Q: What surface does this 73-residue minibinder cover on its target, a TlpA family protein disulfide reductase from Aquimarina?
Target: MKIKFLPYVLFLVTFLSNAQTNNTALKVGDEFPYFELETIDGHTVTSDDIRGKLVFFNLWFIHCKPCIDELPELNTLKDHYEDDVIFISATFENESDVKQFLLHTKFNFEYIATDAGPFLKNQIGNISYPKNFIIDYDGTIKAIKGGLPVKTVTTLDNKIVKKKSDYTYFARYLDDLINY
Starting binder: MEIVYITLDDPNASMAELYKMAKKKLDPEKPHAIVILRDKKGNVVRTLEVEYDKKKGLWYVVKSKAKGDPDDN

Folding the sequences together gives this model.
């Protein structure tokens, strides 16, 4: 009596190395990318440090005019929400250039990260500036907003004027998350 | 408005690199420009609108549009 076992080992070659993960733009509902960033005060801020908190995350650079133009309204937003929301900014500009810029420009965010080129290139991707992310307690992106919009309004005498939005453009998203 | 074309070797060049490249081609006597950045195949990767600030002697990016930019909602 002959018993033959023919063990056919089927080698499934998985082509996981050719997965079609392109650099997909971040969207509402995505987890905000992991970060480990150095700030101008000599600290490091990470994704783990902000876990369980609301975050307003701003992306900017020194020669970005709409970035700089919105700073007064971002400072006002931070002043109103600093007890409930962590305010972080990140730029590819180096620490020295950012420190020099801040001698003449108010930016009151709790964390101002510098030298963030690798994070911006590899984790955020190709974006327009400024870009603002509102991040929920669980790390989920709840809003992605460019700079403060300029509205065209018609005055009572039929003149067309441009009016820049204020900090309340962002505040409504924070209020929704704070249980208001 | 002046229009400037730049062909990129790296289509994923950072904004820092793009700003530096744009400055080399910009003329302060033409203080408003559109910079069109293209890959080697001619596809537009990014468009920058730039203005020269005479008081500061610096170029500013006043608008940027990037291919694949996240949605504003």
């Amino acid at each position: 009596m002959k018993i033959k076992f023919l063990p056919y080992v089927l080698f499934l070659v998985t082509f996981l190395s050719n997965a079609q993960t392109n650099n997909t733009a971040l969207k509402v509902g995505d987890e905000f990318p992991y970060f480990e960033l150095e700030t101008i005060d000599g600290h490091t801020v990470t994704s783990d440090d902000i876990r369980g908190k609301l975050v307003f995350f701003n992306l900017w650079f020194i020669h970005c005019k709409p970035c700089i133009d919105e700073l007064p309204e971002l400072n006002t937003l931070k002043d109103h929400y600093e007890d409930d929301v962590i305010f972080i900014s990140a730029t590819f500009e180096n620490e020295s250039d950012v420190k020099q810029f801040l001698l003449h420009t108010k930016f009151n965010f709790e964390y101002i990260a510098t030298d963030a080129g690798p994070f911006l290139k590899n984790q955020i991707g190709n974006i327009s500036y400024p870009k603002n992310f509102i991040i929920d307690y669980d790390g989920t992106i709840k809003a992605i907003k460019g700079g403060l919009p300029v509205k065209t309004v018609t005055t009572l005498d039929n003149k067309i004027v441009k009016k820049k939005s204020d900090y309340t453009y962002f505040a409504r998203y924070l209020d929704d998350l704070i249980n208001y | 408005m002046e229009i400037v074309y730049i062909t990129l070797d790296d289509p994923n060049a950072s904004m820092a690199e793009l700003y530096k490249m744009a400055k080399k081609k910009l003329d302060p006597e033409k203080p408003h420009a559109i910079v069109i950045l293209r890959d080697k195949k001619g596809n537009v990767v990014r468009t920058l609108e730039v203005e020269y600030d005479k008081k500061k002697g610096l170029w500013y990016v006043v608008k940027s549009k990037a291919k694949g930019d996240p949605d504003d909602n």

A: It covers an aromatic patch of the target, made of Phe61, His63, Phe92 and Tyr129, and the neighbouring loop from Asn126 to Ser128. The binder's first helix and fourth strand meet that patch, while its tail reaches toward the target's Lys131 and Lys145. All structures and outcomes here are computed, not measured.

Q: Call the best design so far the parent. Following M15Q and K67I, how does the variant compare?

A: It is predicted to bind far worse. In the binder's helix, Met15 packs against the target's Phe61, Phe92 and Tyr129, whereas polar Gln15 loses Phe61. In its tail, Ile67 loses Lys67's backbone hydrogen bond to the target's Asn126. Either could matter, and new tail bonds do not compensate.

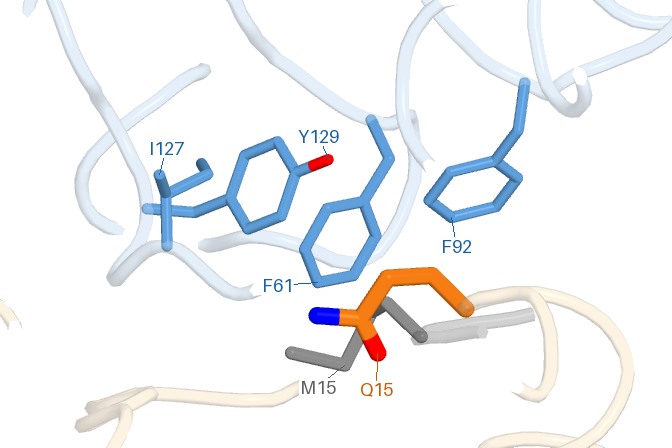
M15Q near the target's Phe61, Phe92 and Tyr129, with the old side chain gray, the new orange and target residues blue. Here and below, any dashes link polar atoms that lie close in one sampled model; a bond that most other predictions lack is treated as absent in the text.

Q: Do L58I and N73Q strengthen, weaken or preserve binding?

A: They strengthen it, by this estimate, and are carried forward. On the fourth strand, Ile58 rests against the target's His63 as leucine does. At the tail's tip, the longer Gln73 keeps the backbone bond to the target's Lys145, adds bonds to Val28 and Ile144, and contacts Lys27. This pairing cannot separate their contributions.

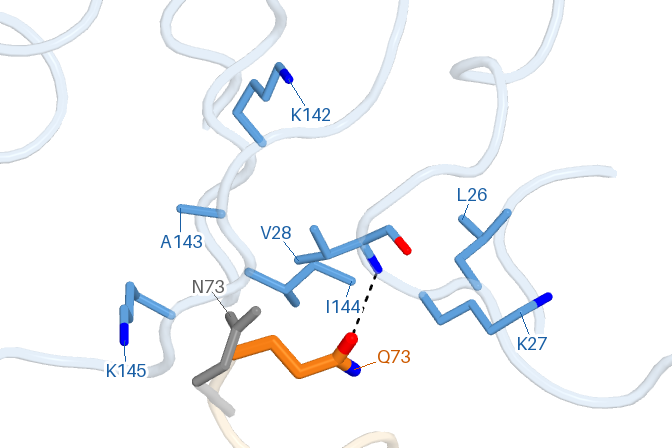
N73Q beside the target's Lys27, Val28, Ile144 and Lys145.

Q: Does K56E bring stronger binding than the new parent's?

A: No, predicted binding weakens greatly. Neither lysine nor glutamate at this loop position touches the target steadily, yet the binder docks differently. Contacts do not explain why the charge reversal matters, so the parent stays.

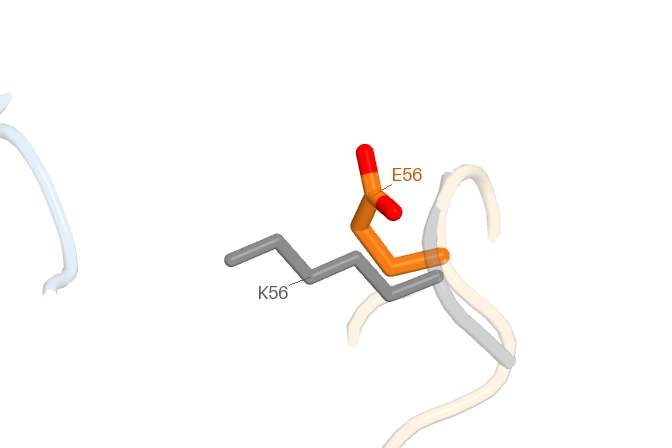
K56E, with the old binder laid onto the new pose and no target residue close enough to draw.

Q: How does the variant with P70A and D71E compare?

A: It is modelled to bind far worse. In the tail, Pro70 lies against the target's Ala25 and Asp71 grazes Ile144. Neither replacement holds a contact, and the pose changes. Proline's rigidity may help shape the tail, but neither mutation is isolated.

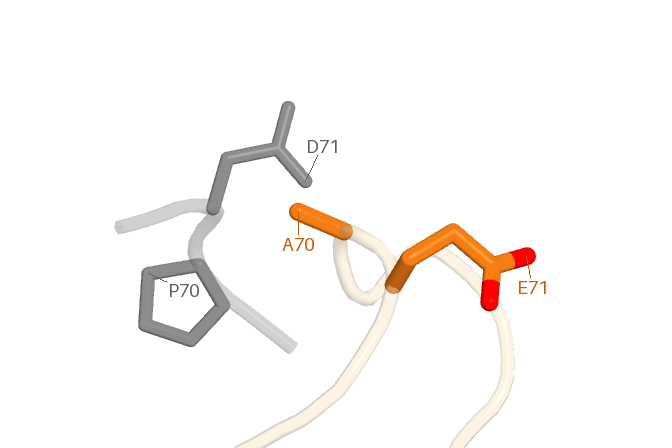
P70A and D71E, with the old binder laid onto the new pose and no target residue within range.

Q: What is your best estimate for D69E?

A: It greatly weakens predicted binding. The tail's Asp69 nestles against the target's Ile127 and Ser128, hydrogen-bonds to Ser128 and forms a salt bridge with Lys131. Glu69 keeps none of this, and the binder shifts. The charge is unchanged, so the extra methylene probably spoils a close fit.

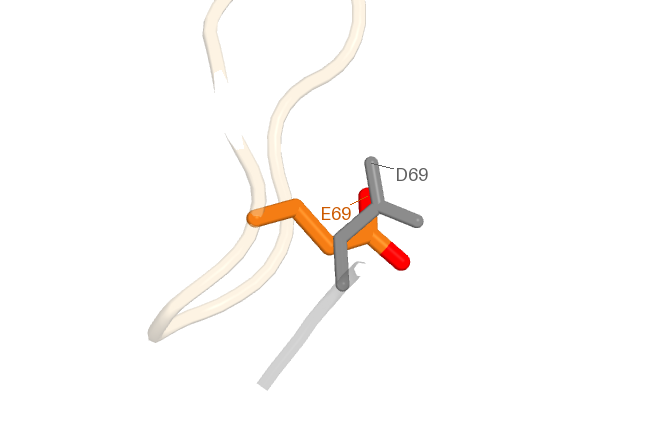
D69E, with the old binder laid onto the new pose and no target residue nearby.

Q: Does Q73D improve binding?

A: No, predicted binding roughly matches the parent's, which stays. Asp73 trades glutamine's contacts with the target's Lys27, Val28 and Ile144 for a salt bridge to Lys145. Pairing with that lysine may offset the losses.

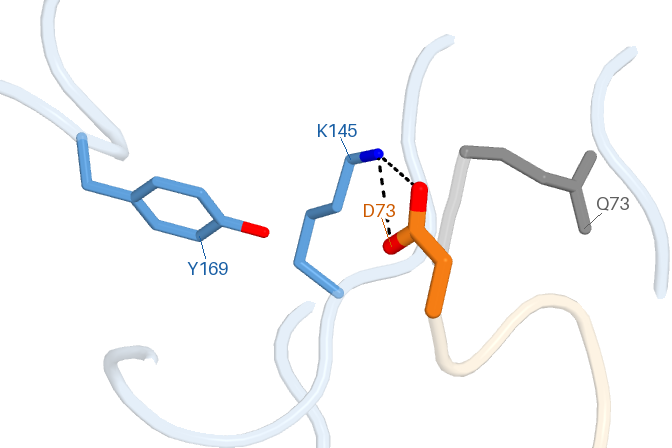
Q73D near the target's Lys145 and Tyr169, with the old binder laid onto the new pose.

Q: Following A16L and Y19A, how does the binder fare?

A: Far worse in the prediction. In the parent's helix, Ala16 sits against the target's Phe92 and Tyr19 against His63, but the variant has no reliable placement. Leucine might crowd Phe92, or losing the tyrosine ring might leave His63 uncovered.

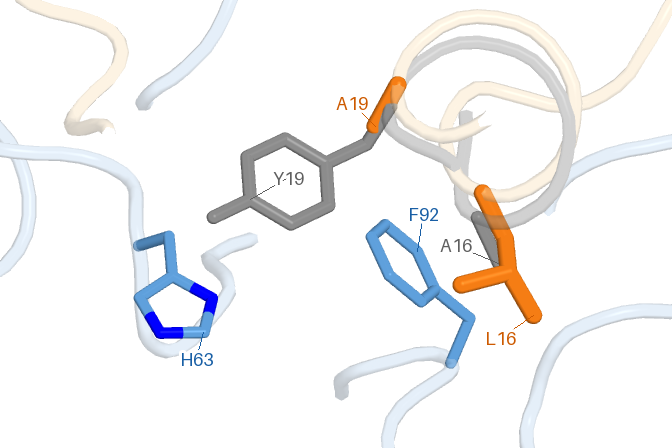
A16L and Y19A with the target's His63 and Phe92.

Q: Would L37F strengthen, weaken or preserve binding?

A: It strengthens binding, by this estimate, and joins the parent. Neither residue, on the second strand, steadily contacts the target. Elsewhere, the binder's Arg46 settles against the target's Asn126, and its Ser64 bonds to Tyr129 instead of Ser128. The larger ring may adjust the binder's own packing, an indirect effect the contacts cannot establish.

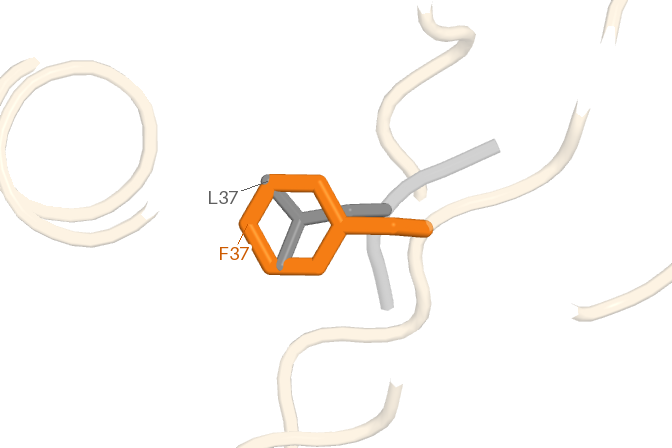
L37F, with no target residue close enough to draw.

Q: Does I58Q give stronger binding?

A: No, computed binding weakens sharply. Ile58 leans on the target's His63, while Gln58 only brushes Thr155 and Val161 in a different pose. The contacts show the move without revealing its cause.

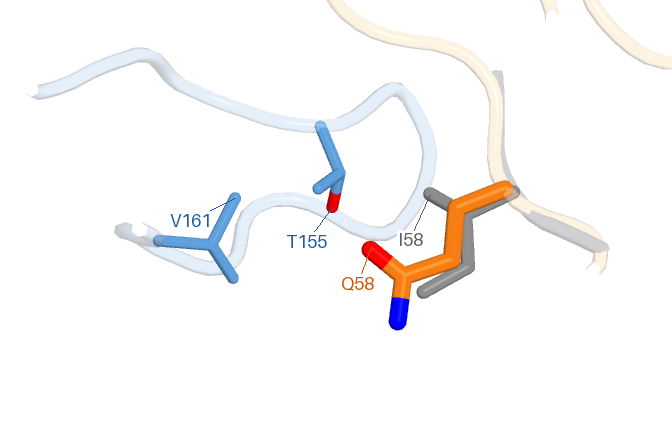
I58Q near the target's Thr155 and Val161, with the old binder laid onto the new pose.

Q: How does R46Q compare with the parent?

A: It is predicted to bind better and is carried forward. On the third strand, Gln46 keeps arginine's hydrogen bond to the target's Asn126 and restores the starting design's bond to the Ile127 backbone. The binder's Val45 gains a backbone bond to Asn126, as do its Ser64 and Ala66 to Ser128. A shorter, neutral side chain may let the sheet sit more snugly on this loop.

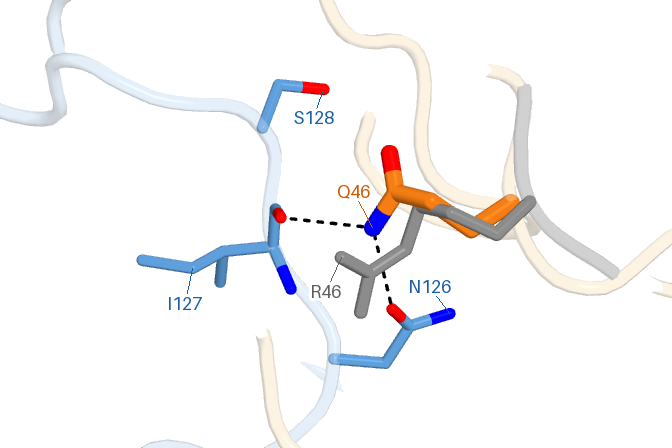
R46Q beside the target's Asn126, Ile127 and Ser128.

Q: What do you estimate for the reversion I58L?

A: It preserves predicted binding, and the parent keeps isoleucine. Both side chains cover the target's His63, although the binder's Tyr19 loses its hydrogen bond there. The branching of this side chain seems to matter little.

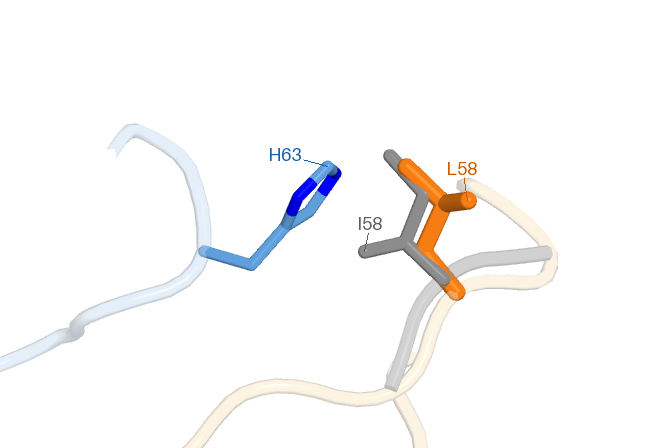
I58L against the target's His63.

Q: Do E17Q and D69N bring stronger binding?

A: No, modelled binding weakens. In the helix, Gln17 loses glutamate's salt bridge to the target's Lys121. Asn69 stays against Ile127 and Ser128, but loses the bond to the serine's side chain and offers Lys131 only a hydrogen bond. Both mutations remove a charge facing a lysine, so either could be responsible.

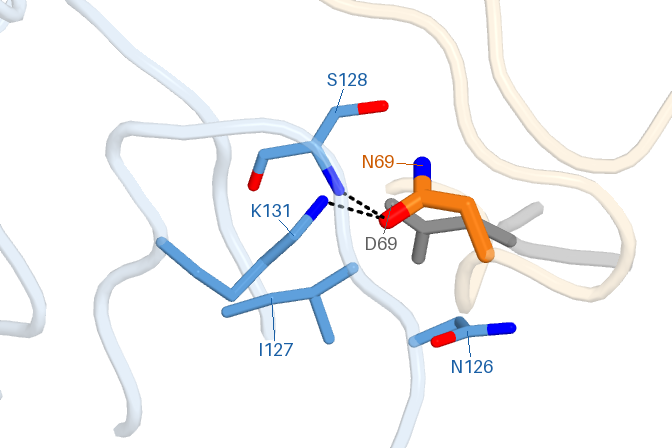
D69N among the target's Asn126, Ile127, Ser128 and Lys131.

Q: Following E17M and A66L, how does binding compare?

A: It is predicted to be worse. Met17 leaves the target's Lys121, as do the binder's Asp10 and Ser14. On the fourth strand, Leu66 still touches the target's Asn126 and Ile127 but lacks alanine's backbone bond to Ser128. Lost charge, added bulk or both may be the cause.

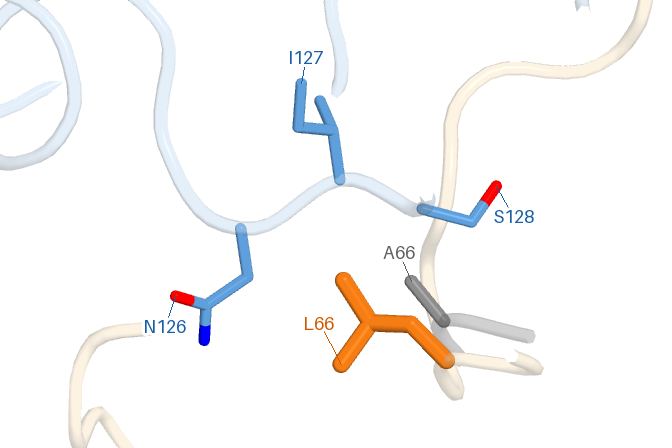
A66L beside the target's Asn126, Ile127 and Ser128.

Q: Would I58E with Q73N strengthen, weaken or preserve binding?

A: They preserve it, by this estimate, so the parent stands. Glu58 still lies on the target's His63, so that position need not be hydrophobic, despite glutamine's result. Asn73 gives up Gln73's hydrogen bonds and only skims the target around Lys145. Those bonds appear dispensable, unless Glu58 compensates.

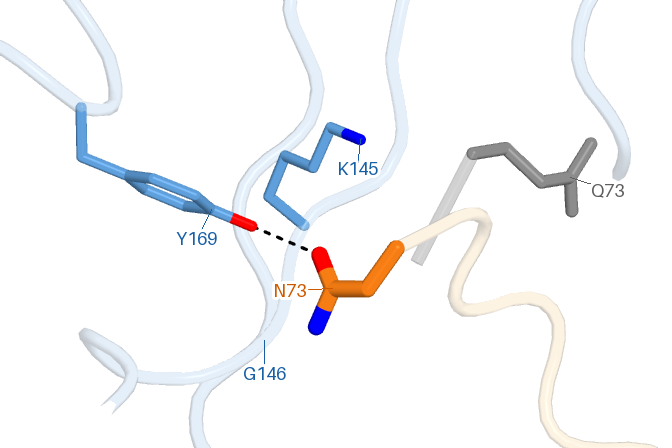
Q73N near the target's Lys145, Gly146 and Tyr169, with the old binder laid onto the new pose.

Q: Does V62A bind more strongly than the parent?

A: No, predicted binding is about the same, and valine stays. On the fourth strand, Val62 rests on the target's Lys65, whereas Ala62 merely grazes Lys65 and Pro66. That packing apparently contributes little.

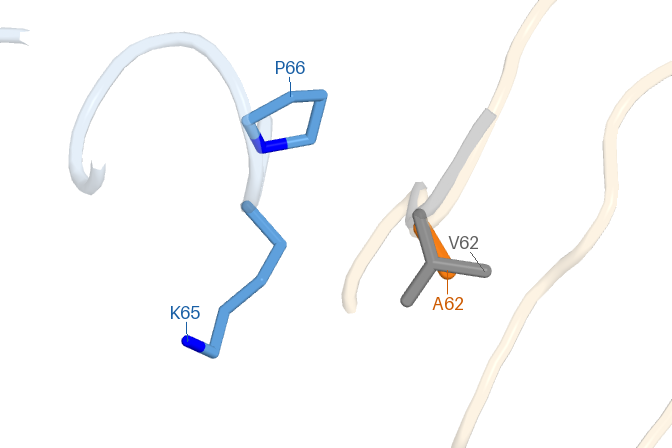
V62A beside the target's Lys65 and Pro66.

Q: Which design is best overall?

A: The one carrying L37F, R46Q, L58I and N73Q. It is predicted to bind far better than the start, with a confidently modelled interface.
Final binder: MEIVYITLDDPNASMAELYKMAKKKLDPEKPHAIVIFRDKKGNVVQTLEVEYDKKKGIWYVVKSKAKGDPDDQ

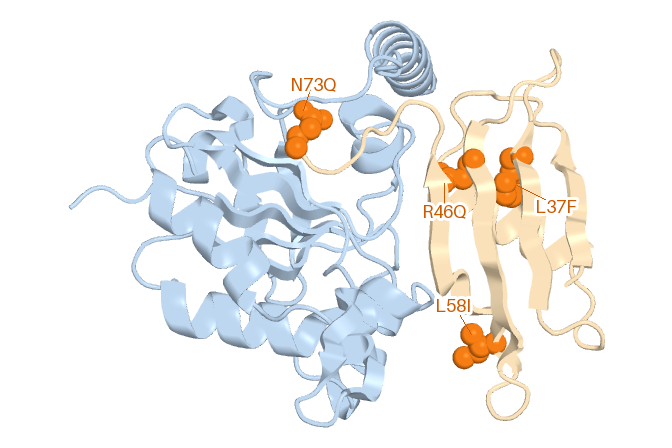
The final complex, with the target pale blue, the binder pale orange and side chains that differ from the start as orange spheres.

Q: What does this target want from a binder?

A: The predictions favor covering its aromatic patch with the binder's hydrophobic Met15, small Ala16 and aromatic Tyr19, though these change only in paired mutations. Alongside, the binder's Val61 pairs backbones with the target's His63 and Lys65.

At the target's Asn126 to Ser128 loop, they favor a neutral hydrogen-bonding Gln46, with small Ser64 and Ala66 nearby. Acidic residues suit the target's lysines: the binder's Asp69 for Lys131, where length appears critical, and probably Asp10 and Glu17 for Lys121. Away from the interface, phenylalanine is favored at binder position 37.

Binder positions 62 and 73 tolerate the substitutions tried, and 58 accepts isoleucine, leucine or, alongside Q73N, glutamate. The predictions argue against glutamine at 58, glutamate at 56 or 69, changing Pro70 and Asp71 together, and giving up the helix's aromatic contacts or the salt bridges to Lys121 and Lys131.